# Side-chain swaps in a minibinder against AhpF

The target was AhpF from Bacillota.

Target sequence: MIQVTIPGKGTMTLKVLVLDYNGTLALDGKMFESVKDNLLQLSSFVEIHILTADTYGTVARQCKGLPVEVKVLESLDHTTEKADYLLQFNNQEIIAIGNGANDQLMLERAHLGIAVIGLEGASIQTLLSADLVVNRIEDAFGLLIVTQRLKATLRR

Starting binder sequence: SREAEIAELRRLRMQAQADGRALFDRLMALGDSDGEEAARLKQLIIVRGAEGRQYVRELDALQ

The two are predicted to dock like this:
């Protein structure tokens, strides 16, 4: 678990990391190598779930050997399906990271929602629904690994 | 007692998490110098991570 006390906001105890795949972890279906290292490191602290529409096994191959759970989205309404995936966990323990318009409800529902601009860009609605915005996915993982950065950004 | 069981599980979880950090630091320090050792360290990180997460689930079931 990740535990951080933020002056003026209280203590967060985070146990579950939920991630969108394309536009967040990957560009054009290929996961960045730095992301693979970060996921391995974070798996010592949190349970990691990756949400994707990919039904052809590309994400499964990219995630092979990584300690992550992959959920392939099945409905026509991915926005609702992503947010509903969080209902199986304690909301106060969830970190969610995404970039697209269909991540909006998921980031809003998570205790800590992080929007990533990345190379693909980010939806304005998703930026407004997040607690934090970062330029690159590595910066989002950096907040979780070096929690002083998270404290500094969210403190009042 | 339940309190003693919770205290032991908290210690085990903290140890598993600390071990995972130390193993990852060793893996990053290795660079490209030993592919067999890198693979071994990755597997150890995965195993200790799974153990730590299991301790968290056991703690949640007791609370």
């Amino acid at each position: 678990m990740i535990q951080v006390t933020i002056p003026g906001k209280g203590t967060m105890t985070l146990k579950v990391l939920v991630l969108d795949y394309n536009g967040t972890l990957a560009l054009d279906g290929k996961m960045f190598e730095s992301v693979k290292d970060n996921l391995l490191q974070l798996s010592s602290f949190v349970e990691i779930h990756i949400l994707t529409a990919d039904t052809y096994g590309t994400v499964a191959r990219q995630c092979k050997g990584l300690p992550v759970e992959v959920k392939v989205l099945e409905s026509l309404d991915h926005t609702t399906e992503k947010a509903d995936y969080l209902l199986q966990f304690n909301n106060q323990e969830i970190i969610a990271i995404g970039n697209g318009a269909n991540d909006q409800l998921m980031l809003e529902r998570a205790h800590l929602g992080i929007a990533v601009i990345g190379l693909e860009g980010a939806s304005i609605q998703t930026l407004l629904s997040a607690d934090l915005v970062v330029n690159r996915i590595e910066d989002a993982f950096g907040l979780l690994i070096v929690t002083q950065r998270l404290k500094a950004t969210l403190r009042r | 007692s339940r309190e003693a069981e919770i205290a032991e599980l908290r210690r085990l979880r903290m140890q598993a998490q600390a071990d995972g950090r130390a193993l990852f630091d060793r893996l990053m320090a290795l660079g490209d110098s030993d592919g067999e050792e890198a693979a071994r360290l990755k597997q150890l990180i995965i195993v200790r991570g799974a153990e730590g997460r299991q301790y968290v689930r056991e703690l949640d079931a007791l609370q």

All structures, and all verdicts on whether a swap helped, hurt or preserved binding, were computed rather than measured.

## Around target residues S43 to E47

The first trial swapped R to L at position 53, in the binder's second helix. The arginine had hydrogen-bonded to the backbone of target S43 and rested against E47. The variant underperformed the start by a wide margin in silico. It could not be placed reliably on the target, perhaps because leucine's side chain cannot donate that hydrogen bond.

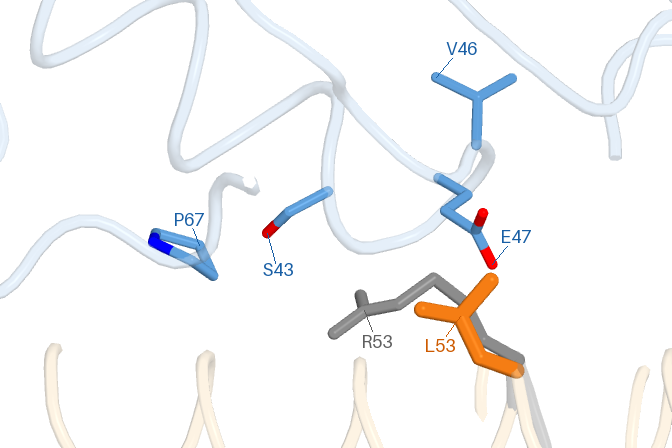
R to L at position 53, overlaid on the earlier pose, with the old side chain gray, the new one orange and target S43, V46, E47 and P67 blue. These views use one predicted model apiece and draw its polar contacts as dashes; the text counts only contacts that most of the models share.

Trial 2 swapped R to V at position 21, in the first helix, where arginine had only grazed target S44 and F45. By the model, this design was far more likely to bind, and it became the best design so far. V21 packed against target F45, suggesting that a compact hydrophobic group suited the aromatic ring better than a long, charged one.

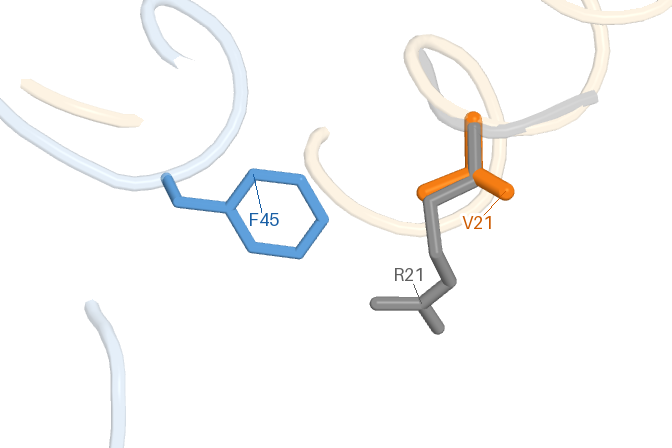
R to V at position 21, beside target F45.

## Along the first helix

Trial 3 combined E to R at position 5 with R to S at position 10, neither of which had touched the target consistently. The pair outperformed the best design so far in silico and was carried forward. The new residues made no lasting contact either, so the interface did not explain the gain, and neither swap could be credited alone.

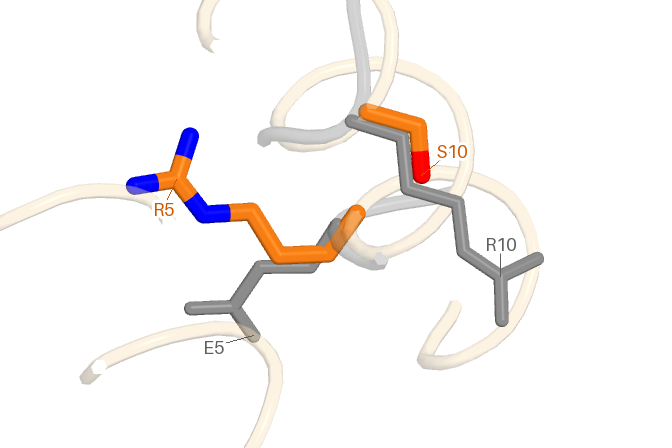
E to R at position 5 and R to S at position 10, with no target residue close enough to draw.

Trial 4 paired Q to S at position 17 with V to M at position 21. Both old residues had lain against target F45, and Q17 had also hydrogen-bonded to the backbone of target M1. The result was far inferior by the score, with no dependable binding pose. Serine may have been too short or methionine too large, but their effects could not be separated.

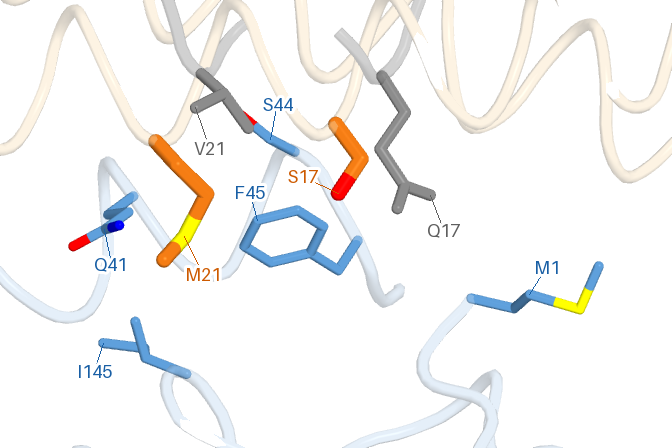
Q to S at position 17 and V to M at position 21, near target M1, Q41, S44 and F45.

## Contacts with target L40 and M1

In trial 5, the swap was I to L at position 46, a second-helix site packed against target L40 and P67. The model rated the variant much less likely to bind and found no convincing placement for it. Since both residues are hydrophobic and equal in size, the fit probably depended on where the side chain branched.

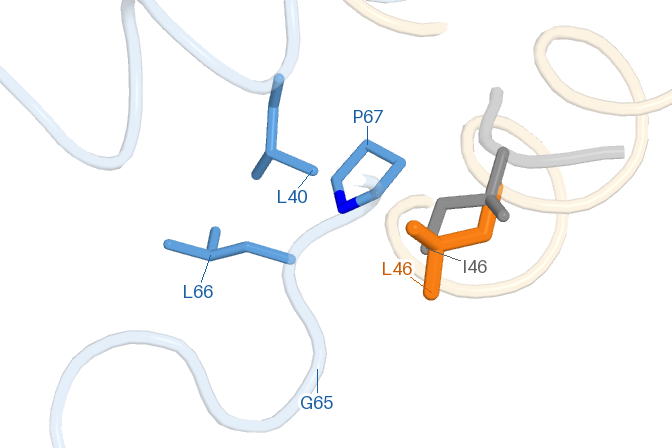
I to L at position 46, near target L40, G65, L66 and P67.

Binder R13 had leaned on target M1, and trial 6 swapped R to Q at position 13. This design was superior by the score and became the best design so far. Q13 scarcely reached M1, so no added contact accounted for the improvement, though the arginine's packing appeared dispensable.

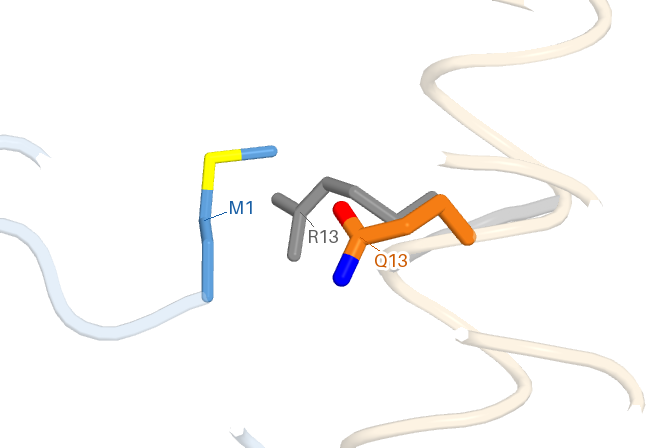
R to Q at position 13, beside target M1.

Trial 7 swapped I to N at position 45, another binder residue resting on target L40. The variant underperformed heavily in silico, and its position on the target was uncertain. A small polar amide was probably a poor substitute for isoleucine's hydrocarbon surface next to a leucine.

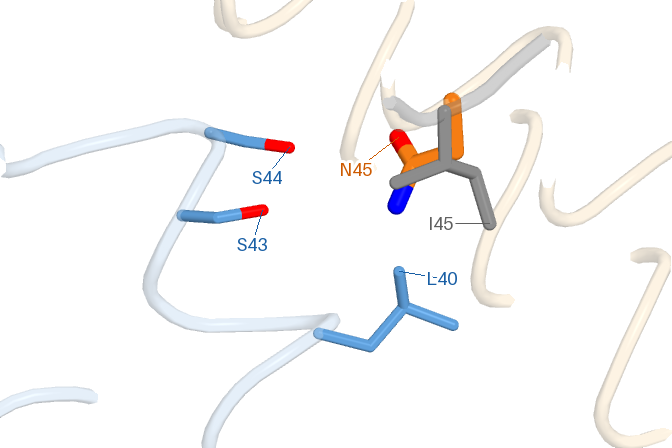
I to N at position 45, overlaid on the earlier pose near target L40, S43 and S44.

Trial 8 joined K to A at position 42 with D to P at position 60. K42 had packed against target L40, while D60 had formed a salt bridge with target K15 near the like-charged E93. By the score, the pair was far inferior, and no reliable pose emerged. Lost packing, a lost salt bridge or proline's disruption of the helix could each have contributed.

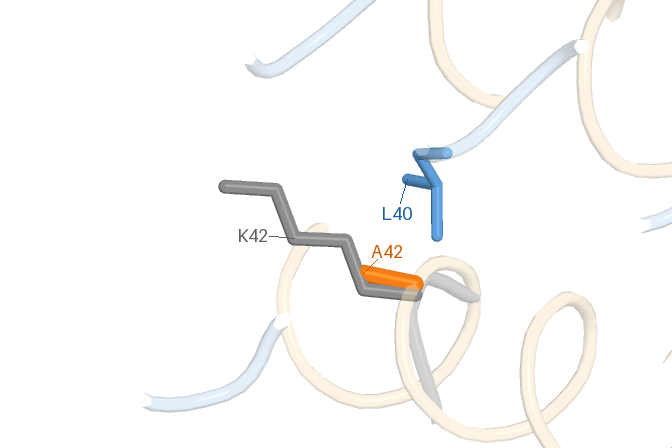
K to A at position 42, overlaid on the earlier pose beside target L40.

## The glycines facing target S44

Trial 9 swapped G to I at position 20, where the binder had just brushed target S44. Binding became much less likely, by the model, which could not settle on a pose. Glycine has only a hydrogen for a side chain, and there was probably no room for isoleucine.

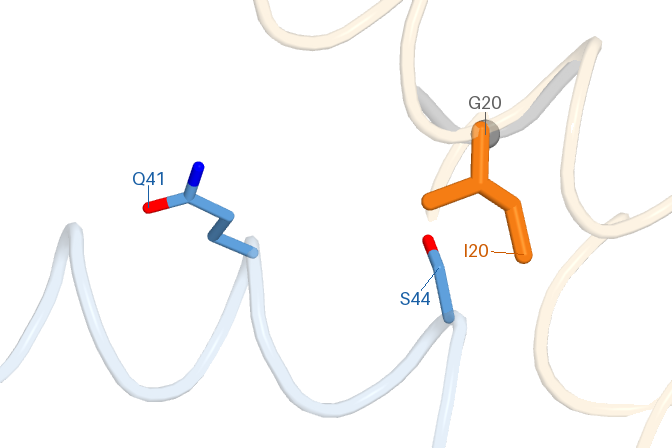
G to I at position 20, overlaid on the earlier pose near target Q41 and S44.

Trial 10 combined G to S at position 20 with G to I at position 49. Both glycines had lightly touched target S44, and G49 also S43. The variant greatly underperformed the best design so far in silico. S20 hydrogen-bonded to target S44, and I49 packed against target S43, S44 and P67. However, binder Q17 lost its bond to target M1, and binder K42 and I46 came away from target L40. The added bulk may have wedged the proteins out of register, trading established contacts for new ones.

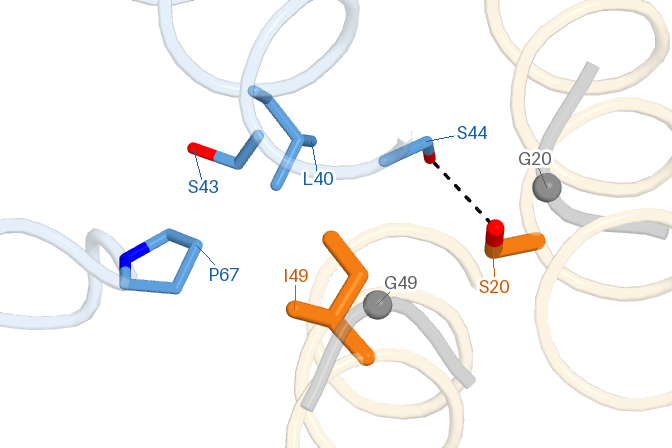
G to S at position 20 and G to I at position 49, near target L40, S43, S44 and P67.

## The second helix, opposite target K15 and L40

Trial 11 swapped D to N at position 60, where aspartate had paired with target K15 close to E93. The variant was about level by the score and was not kept. N60 hydrogen-bonded to K15, and binder R57 gained a salt bridge with target E47. These contacts, with less repulsion from E93, may have offset the lost charge pair.

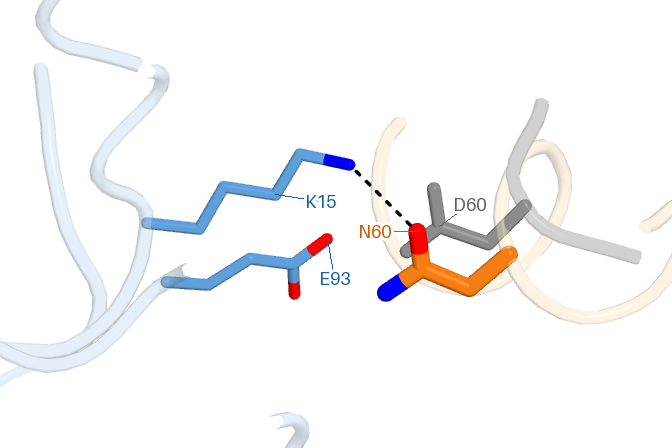
D to N at position 60, near target K15 and E93.

Trial 12 revisited the packing against target L40 with I to E at position 45. This design underperformed in silico. E45 still lay against L40 and added a hydrogen bond to target S44, which apparently did not repay the cost of placing a charge beside leucine. Its longer chain may explain why it fared less poorly than asparagine.

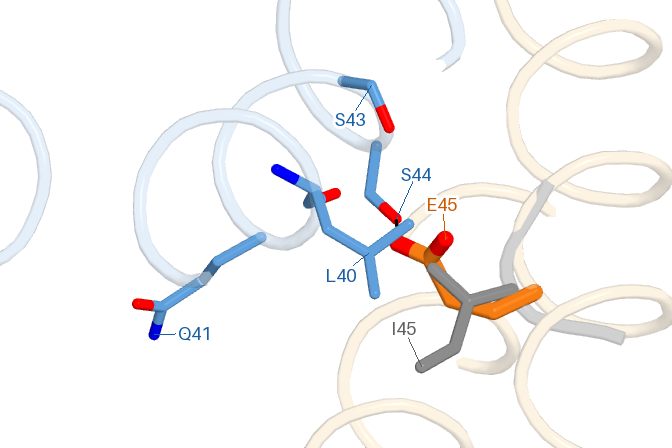
I to E at position 45, near target L40, Q41, S43 and S44.

## The first helix, opposite target F45 and D37

In trial 13, Q to V at position 17 replaced the glutamine that had bonded to the backbone of target M1 and touched F45. The variant was inferior by the score. V17 retained the F45 contact but not the hydrogen bond, suggesting that the amide supplied something packing alone could not.

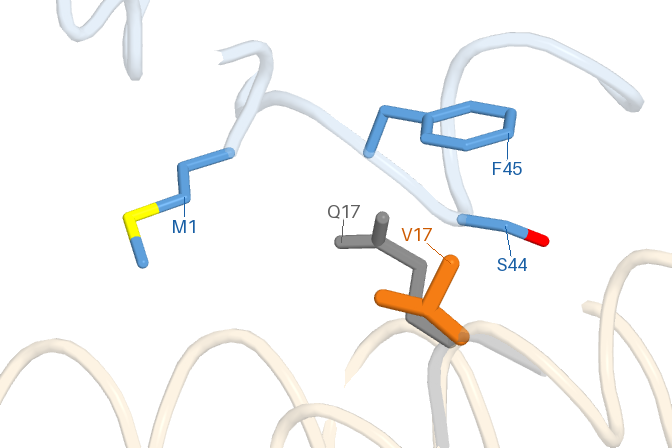
Q to V at position 17, near target M1, S44 and F45.

Trial 14 swapped M to Q at position 28, which in the best design so far only skimmed target D37. By the model, binding was about as likely as before, and methionine stayed. Q28 made equally faint contact, so this site probably contributed little.

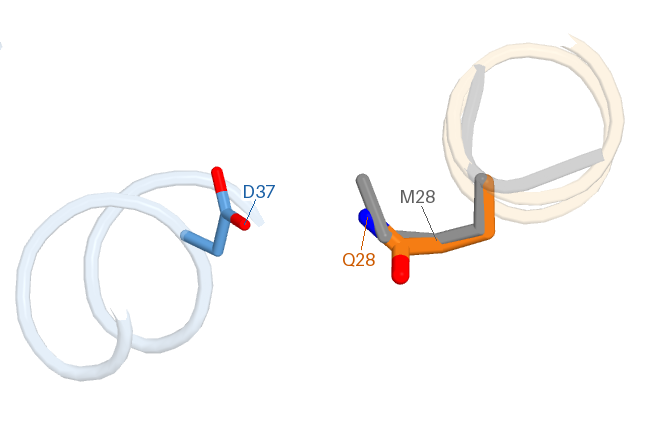
M to Q at position 28, beside target D37.

The ring of binder F24 had spanned target D37 and Q41, and trial 15 swapped F to V at position 24. The design was far inferior by the score. V24 reached only Q41, which suggested that hydrophobic character was insufficient without the ring's breadth.

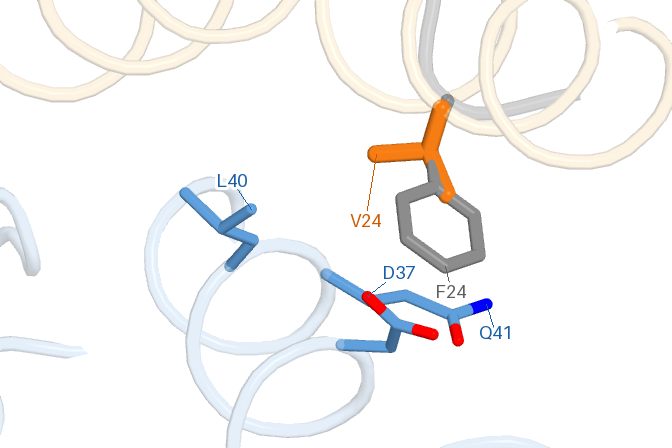
F to V at position 24, near target D37, L40 and Q41.

## The arginines facing target E47

Trial 16 swapped R to E at position 57. This arginine had formed a salt bridge with target E47 at the start, but hardly touched it in the best design so far. The charge reversal made binding less likely, by the model. E57 held no persistent target contact and may have been repelled by E47.

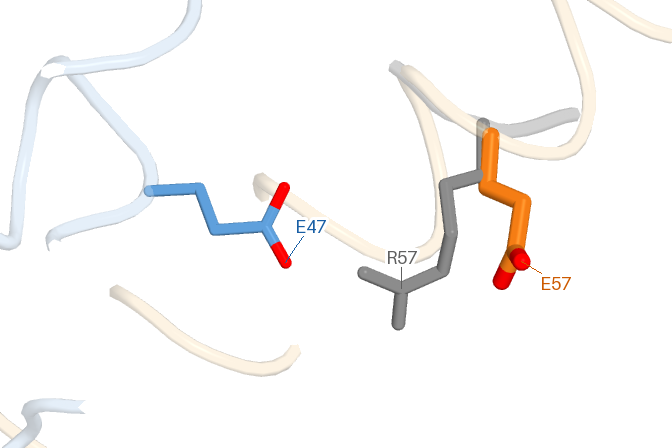
R to E at position 57, beside target E47.

Trial 17 swapped R to Y at position 53, where arginine had bonded to the backbone of target S43 and lain along E47. The variant underperformed severely in silico and yielded no trustworthy pose. Tyrosine can donate a hydrogen bond, but, like leucine, it probably could not reproduce arginine's flexible reach and charged tip.

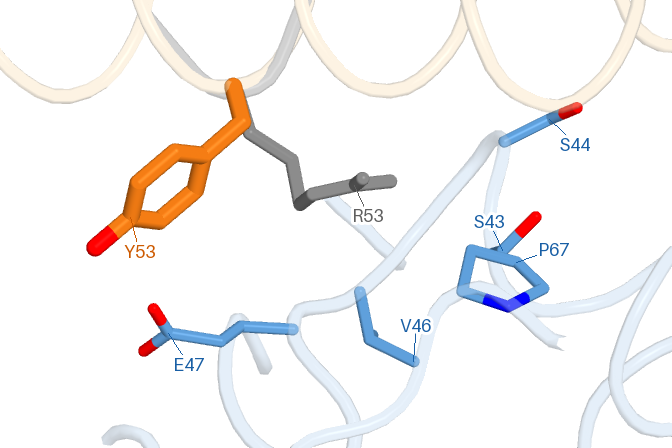
R to Y at position 53, overlaid on the earlier pose near target S43, S44 and E47.

## Polar contacts with target M1 and K15

Trial 18 swapped Q to F at position 17, the binder's link to target M1 and F45. By the score, it was far inferior to the best design so far. F17 packed against target S44 and F45, and binder R53 gained contact with target V46, but the M1 hydrogen bond disappeared. As with valine, that loss probably mattered, and the bulky ring may have added strain.

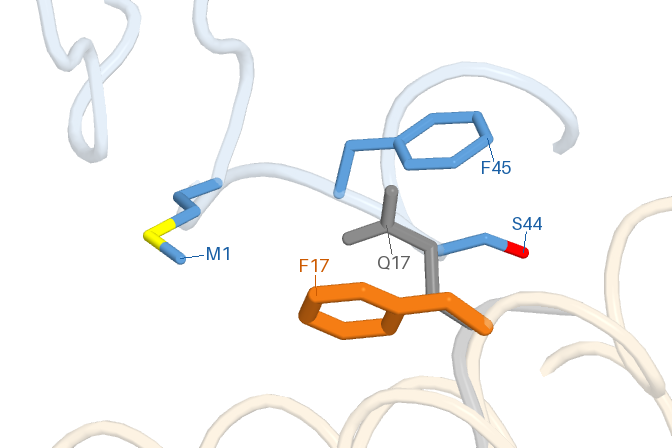
Q to F at position 17, near target M1, S44 and F45.

Trial 19 swapped D to W at position 60, the salt-bridge partner of target K15. The model judged this variant much less likely to bind and could not place it with confidence. Because neutral asparagine had been tolerated, tryptophan's size was a likelier cause than the missing charge.

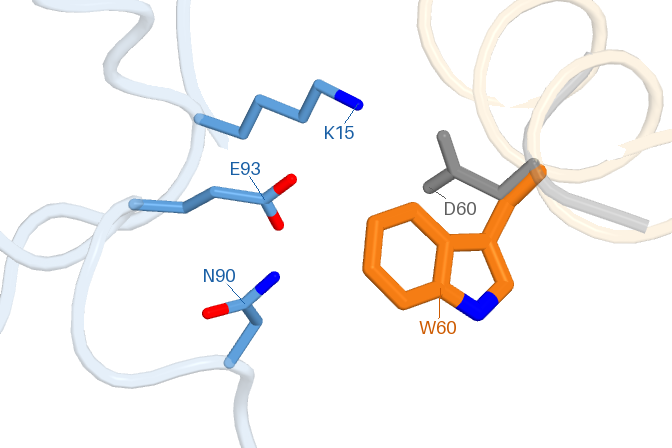
D to W at position 60, overlaid on the earlier pose near target K15, N90 and E93.

## The interface as a whole

The best design overall came from trial 6 and far outperformed the start in silico. It carried E to R at position 5, R to S at position 10, R to Q at position 13 and R to V at position 21.

Final binder sequence: SREARIAELSRLQMQAQADGVALFDRLMALGDSDGEEAARLKQLIIVRGAEGRQYVRELDALQ

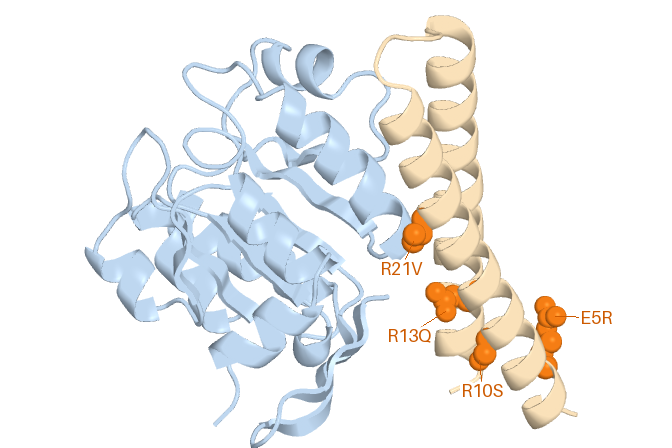
The final complex, with the target pale blue, the binder pale orange and side chains that differ from the start as orange spheres.

On the binder's first helix, the predictions favored a compact hydrophobic V21 against target F45, the Q17 amide bonded to the backbone of target M1, and a broad F24 ring across target D37 and Q41. On the second, they favored I45 and I46 against target L40, with I46 also reaching P67, and R53 at target S43 and E47. Position 60 suited a small polar partner for target K15, either D or N. Binder K42 and V56 also packed against target L40 and K15, respectively, though neither was tested alone.

The predictions disfavored polar residues at binder position 45, altered branching at 46, leucine or tyrosine at 53, negative charge at 57, hydrophobic replacements at 17, and bulk at 20, 60 and possibly 49. Extra contacts brought no predicted benefit when they came at the expense of the M1 hydrogen bond or the hydrophobic packing around target L40.